Biochemist: The target is a PepSY domain-containing protein from Roseovarius: MKRIIALSLAILAGTATTTLATSSEISGTPDAAVVEQIKTNLADQGYEVRKVKTEDGMYETYAMKDGEKFEIYFDKDLNVVKTKSDD

The starting minibinder is: SKLEREIRRLKRRYKRVRKQFWKRDDEIIDEHENQGLADKEYDRKMDRLHDKFSRYKRRYKRELRRLKRELRREERRERNQ

Structural biologist: Every structure and outcome here is a computed prediction, untested by experiment.

Biochemist: Tell me plainly whether W22L+I29Y+M46W helps or harms binding.

Structural biologist: Neither, really, by prediction, so the parent stays. The binder sits differently. In its first helix, L22 only grazes target K69, whereas tryptophan lay against Y62, K69 and D86. But Y29 hydrogen-bonds to target E48, and W46, in the second helix, meets target K51, K53 and Y62. Gains may offset losses.

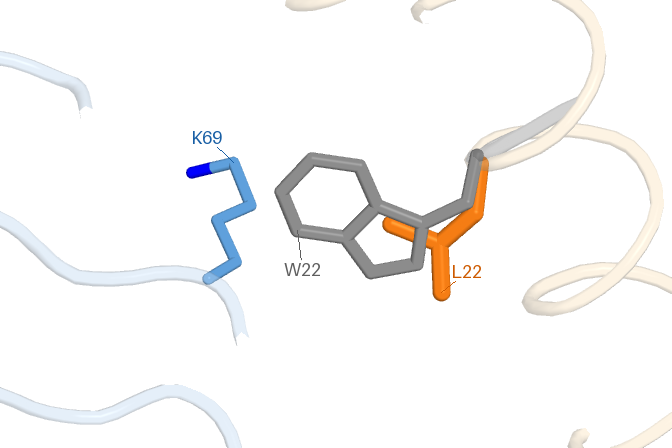
W22L near target K69, with the old binder overlaid on the new pose: old side chain gray, new orange, target residues blue. Only one of the repeated predictions is pictured each time, with dashes for its possible hydrogen bonds; the discussion ignores those that don't recur across predictions.

Biochemist: Does binding survive S54G intact?

Structural biologist: Yes, predicted binding is about the same, and the parent stays. Either residue at this second-helix position just brushes target K53, which trades a salt bridge with binder D51 for a backbone hydrogen bond with binder H50.

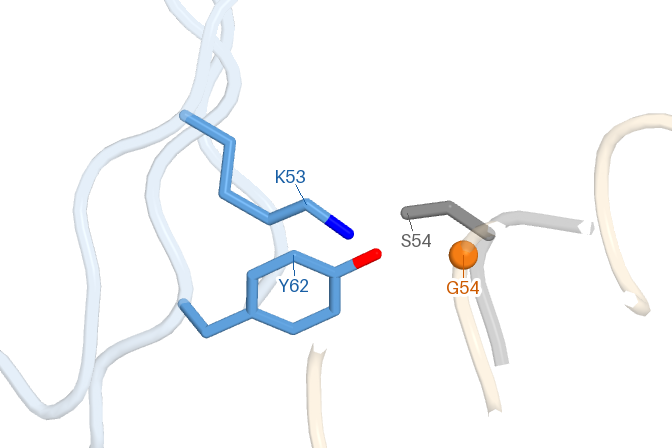
S54G beside target K53 and Y62.

Biochemist: How does E33R+H50Y+E75I affect affinity?

Structural biologist: Predicted affinity increases, and this mutant becomes the parent. In the first helix, R33 replaces a like-charge encounter with target E48 with a salt bridge. In the second, Y50 keeps histidine's contacts with target K51 and Y62 and adds K53, while position 75 makes no lasting contact either way. Charge matching and a larger ring could both help, but neither is isolated.

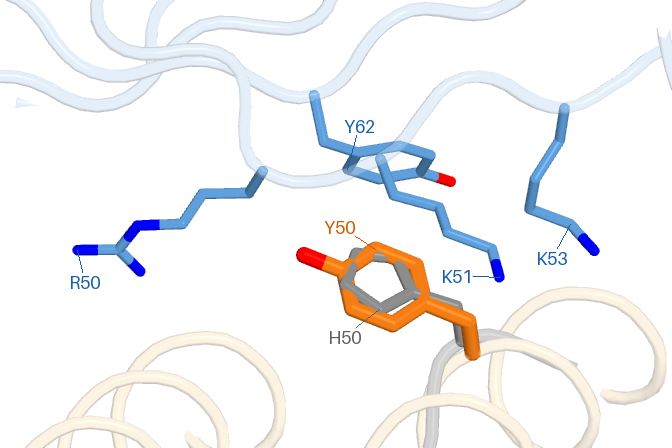
H50Y among target R50, K51, K53 and Y62.

Biochemist: How does R18K+K19R+F21Y change binding?

Structural biologist: It sharply erodes predicted binding. Along the first helix, K18 pairs with target E71 instead of resting against D86, Y21 loses phenylalanine's contact with target Y62, and position 19 stays unengaged. Binder Y50 also loses target K53, and binder K57 its hydrogen bond to target Y62. No single change can be blamed.

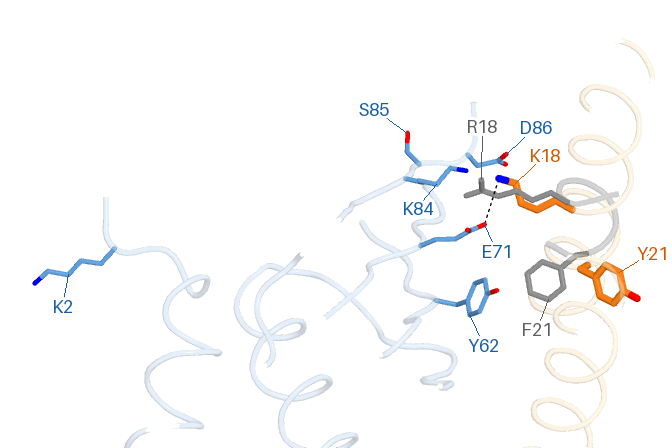
R18K+F21Y with target Y62, E71 and D86.

Biochemist: Does I29V help or harm?

Structural biologist: It helps, in the prediction, and is carried forward. This first-helix valine lies against target R50 just as the slightly larger isoleucine does, so the contacts don't explain the gain.

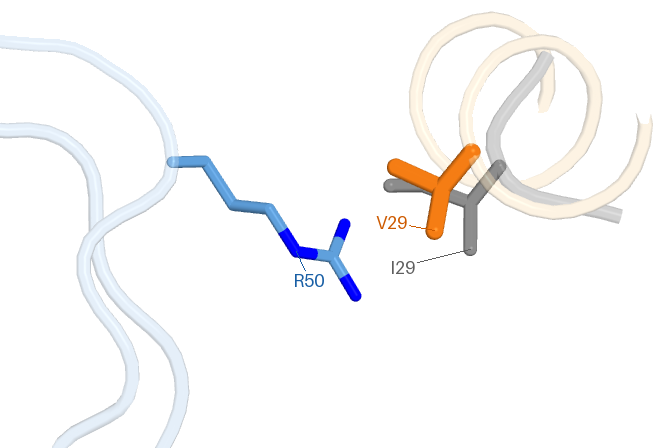
I29V beside target R50.

Biochemist: Does binding survive W22E intact?

Structural biologist: No, it is predicted to weaken. Glutamate still touches target K69 and adds a backbone hydrogen bond there, but loses target Y62, as does binder F53. It also puts negative charge near target D86. Lost aromatic packing and repulsion probably both contribute.

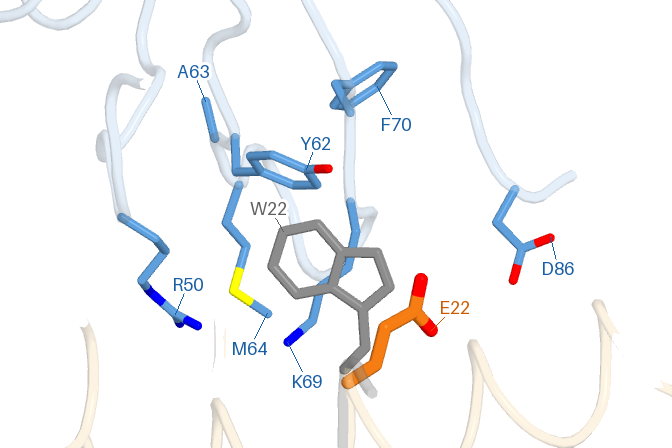
W22E with target Y62, K69, D86 and their neighbors.

Biochemist: Evaluate the effect of W22Y+D47W+Y50E on affinity.

Structural biologist: Expected affinity falls steeply. The binder cannot be placed reliably, so its new contacts are unknown. In the parent, W22 and Y50 both touch target Y62, and second-helix D47 pairs with target K51. Disturbing all of these together may be too much.

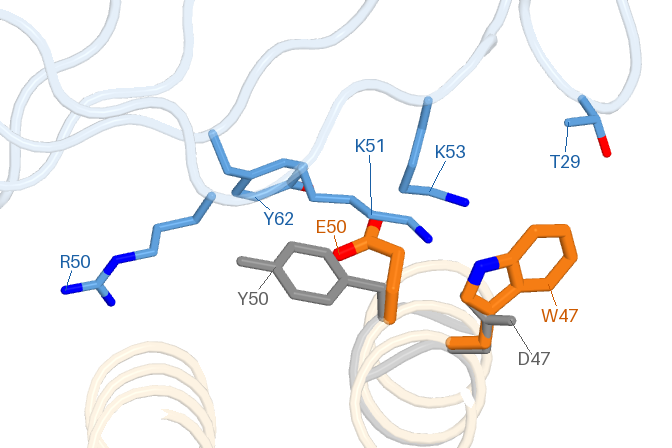
D47W+Y50E, overlaid on the parent's pose, near target R50, K51, K53 and Y62.

Biochemist: Briefly, what does K15L+R18S+K61Q do to binding?

Structural biologist: It erodes modelled binding. S18 only grazes target D86, giving up arginine's salt bridges to E71 and D86. In the second helix, Q61 loses lysine's bridge to target D56, while first-helix position 15 has no stable contact before or after. The lost pairings may matter, but their shares are unclear.

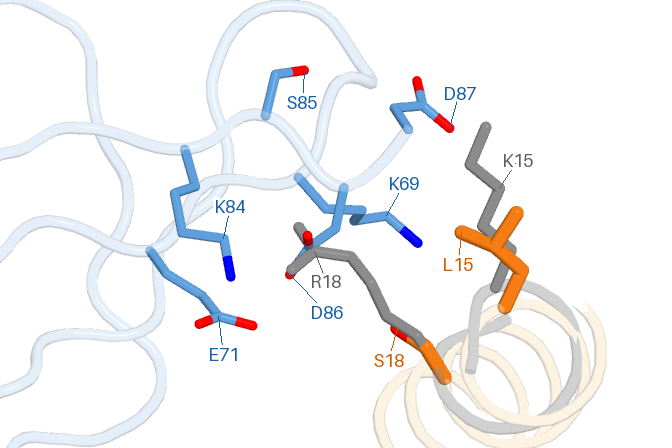
K15L+R18S near target E71 and D86.

Biochemist: Plainly, does R18L help or harm?

Structural biologist: It helps predicted binding, giving a new parent. Leucine gives up the bridges to target E71 and D86 but still rests against D86, and binder W22 gains packing and a hydrogen bond there. So those bridges are dispensable; a medium-sized nonpolar neighbor may let the tryptophan settle better.

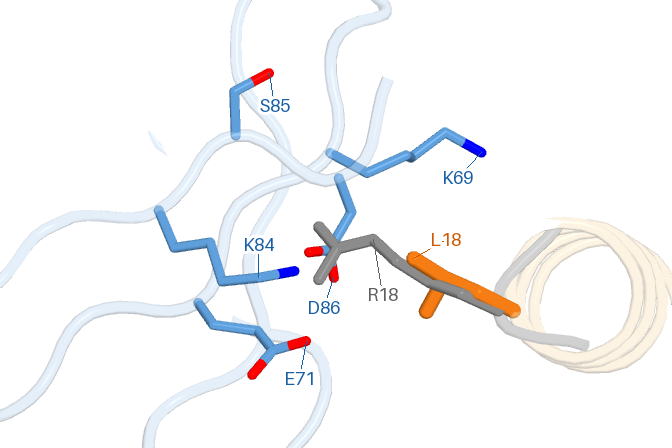
R18L with target K69, E71 and D86.

Biochemist: Does binding come through D51L intact?

Structural biologist: Yes, it is predicted to hold about level, so the parent stays. This second-helix position loses only a glancing contact with target K53. Binder Y50 also comes away from that lysine, at no evident cost.

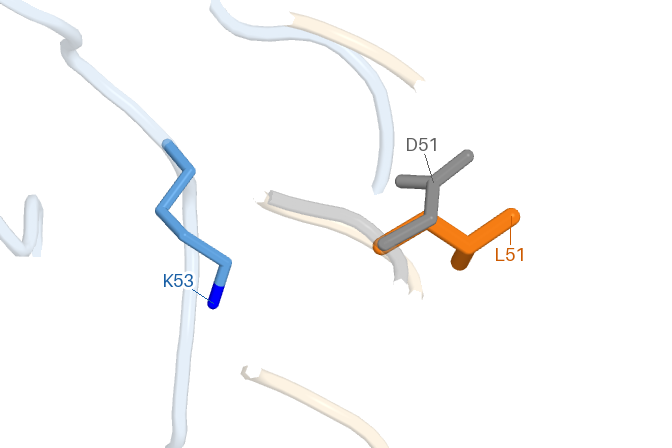
D51L near target K53.

Biochemist: What is the effect of F21L on affinity?

Structural biologist: Computed affinity decreases. Leucine fails to keep phenylalanine's contact with target Y62, and binder V29 comes away from target R50. The phenyl ring probably offers a reach and flat surface that suit the tyrosine.

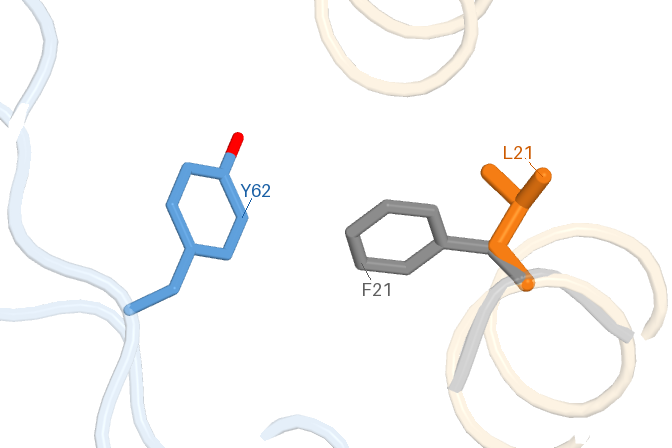
F21L near target Y62.

Biochemist: Explain briefly how F21L+D26S+R58K changes binding.

Structural biologist: It erodes predicted binding severely. L21 again misses target Y62, first-helix S26 loses aspartate's bridges to target R50 and K69, and second-helix K58 merely brushes target E55, which arginine paired with. Contacts shift elsewhere too, with binder W22 reaching target M64. The drop exceeds that of F21L alone, suggesting a further cost from one or both added changes.

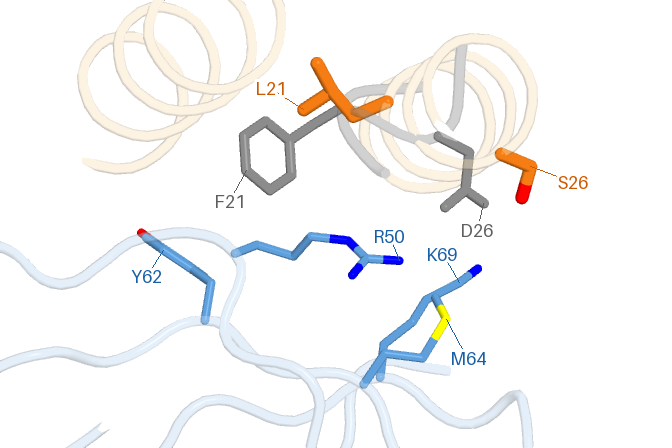
F21L+D26S with target R50, Y62, M64 and K69.

Biochemist: Is R58S a help or a harm?

Structural biologist: Neither, really, as modelled, and the parent keeps R58. The salt bridge to target E55 disappears without replacement, so it seems to contribute little.

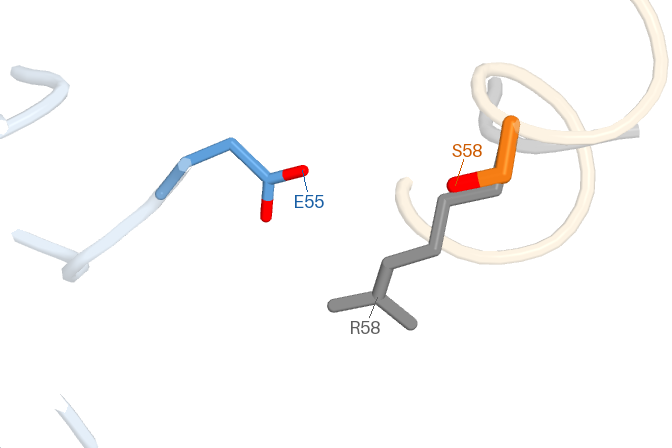
R58S near target E55.

Biochemist: Does binding survive L18F intact?

Structural biologist: No, predicted binding weakens greatly. Phenylalanine still touches target D86, but binder W22 loses its packing and hydrogen bond there and meets target R50 instead. The bulkier ring may displace the tryptophan.

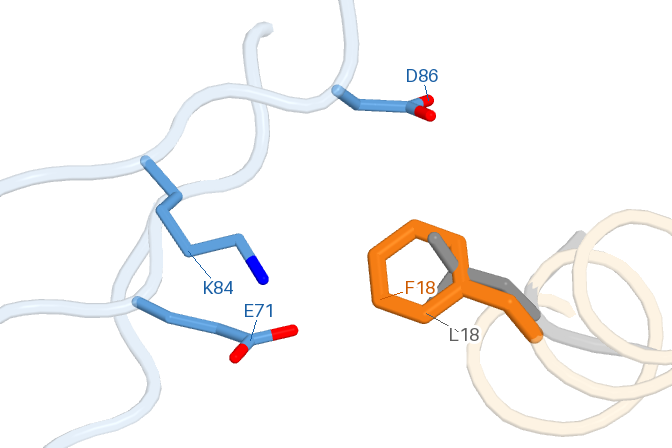
L18F with target E71, K84 and D86.

Biochemist: Evaluate what D25M does to affinity.

Structural biologist: Predicted affinity drops sharply. This first-helix methionine lies against target R50 but cannot form aspartate's salt bridge, and binder D26 loses its bridge to target K69. Nonpolar contact alone seems a poor match for that arginine here.

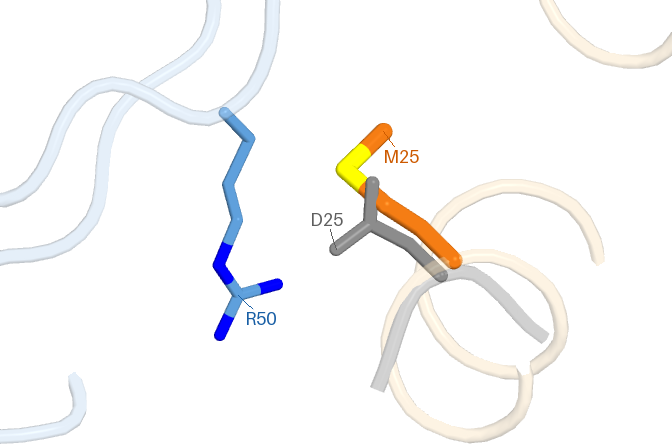
D25M beside target R50.

Biochemist: And how does D25S change binding?

Structural biologist: It leaves predicted binding about as is, and the parent stays. Serine replaces the salt bridge with a hydrogen bond to target R50. Set beside methionine, this suggests that a small polar partner matters more than the charge itself.

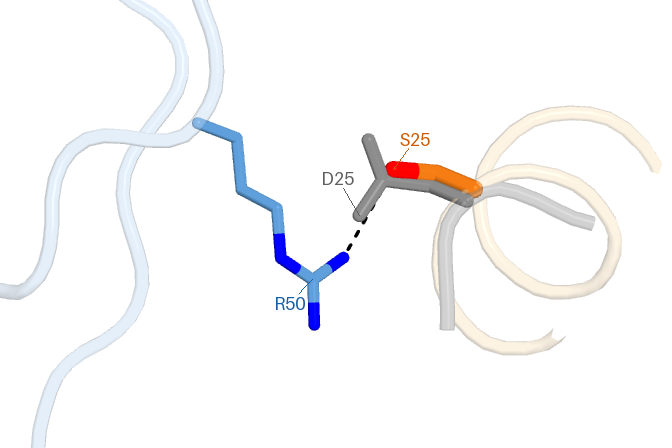
D25S beside target R50.

Biochemist: Tell me whether K61R helps or harms.

Structural biologist: Neither, by prediction, so it is not kept. Lysine grazes target D56; arginine also skims target E55, E60 and Y73, but engages none firmly.

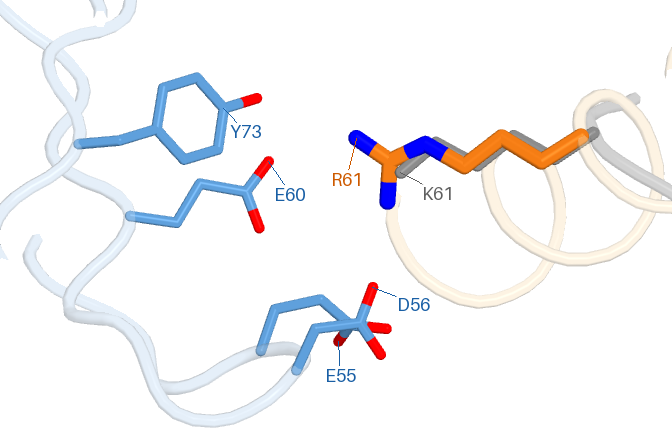
K61R with target E55, D56, E60 and Y73.

Biochemist: Which design comes out best overall?

Structural biologist: The one carrying R18L+I29V+E33R+H50Y+E75I. It is predicted to bind far better than the start, with a confidently modelled interface. Its sequence is: SKLEREIRRLKRRYKRVLKQFWKRDDEIVDEHRNQGLADKEYDRKMDRLYDKFSRYKRRYKRELRRLKRELRREIRRERNQ

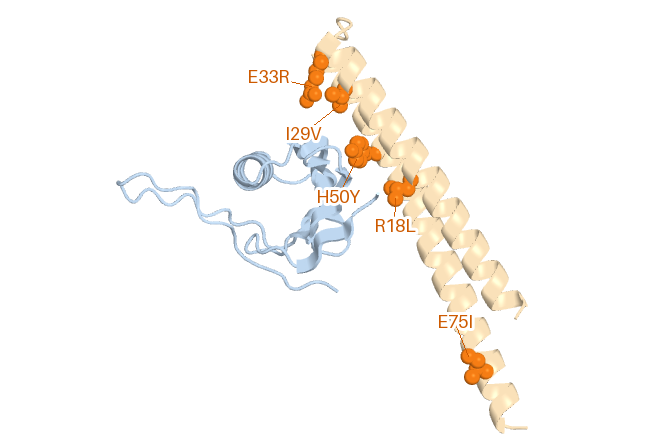
The final complex, target pale blue and binder pale orange, with side chains that differ from the start as orange spheres.

Biochemist: So what does this target want from a binder?

Structural biologist: The predictions favor aromatic side chains around Y62 on the target's strands, supplied by binder F21, W22 and Y50. They prefer leucine at binder position 18, where it and W22 meet the target's loop residue D86, and valine at 29, against target R50.

Around that core, they favor complementary polar groups. Binder position 25 takes aspartate or serine for target R50, and binder D26 pairs with target R50 and K69. Binder R33 meets target E48, binder D47 meets target K51, and binder K57 bridges target E60 and E71, although no mutant isolates position 26, 33, 47, 50 or 57. Binder positions 51, 54, 58 and 61 tolerate the single changes tried.

In the binder, the predictions argue against phenylalanine at 18, leucine at 21, glutamate at 22 and methionine at 25.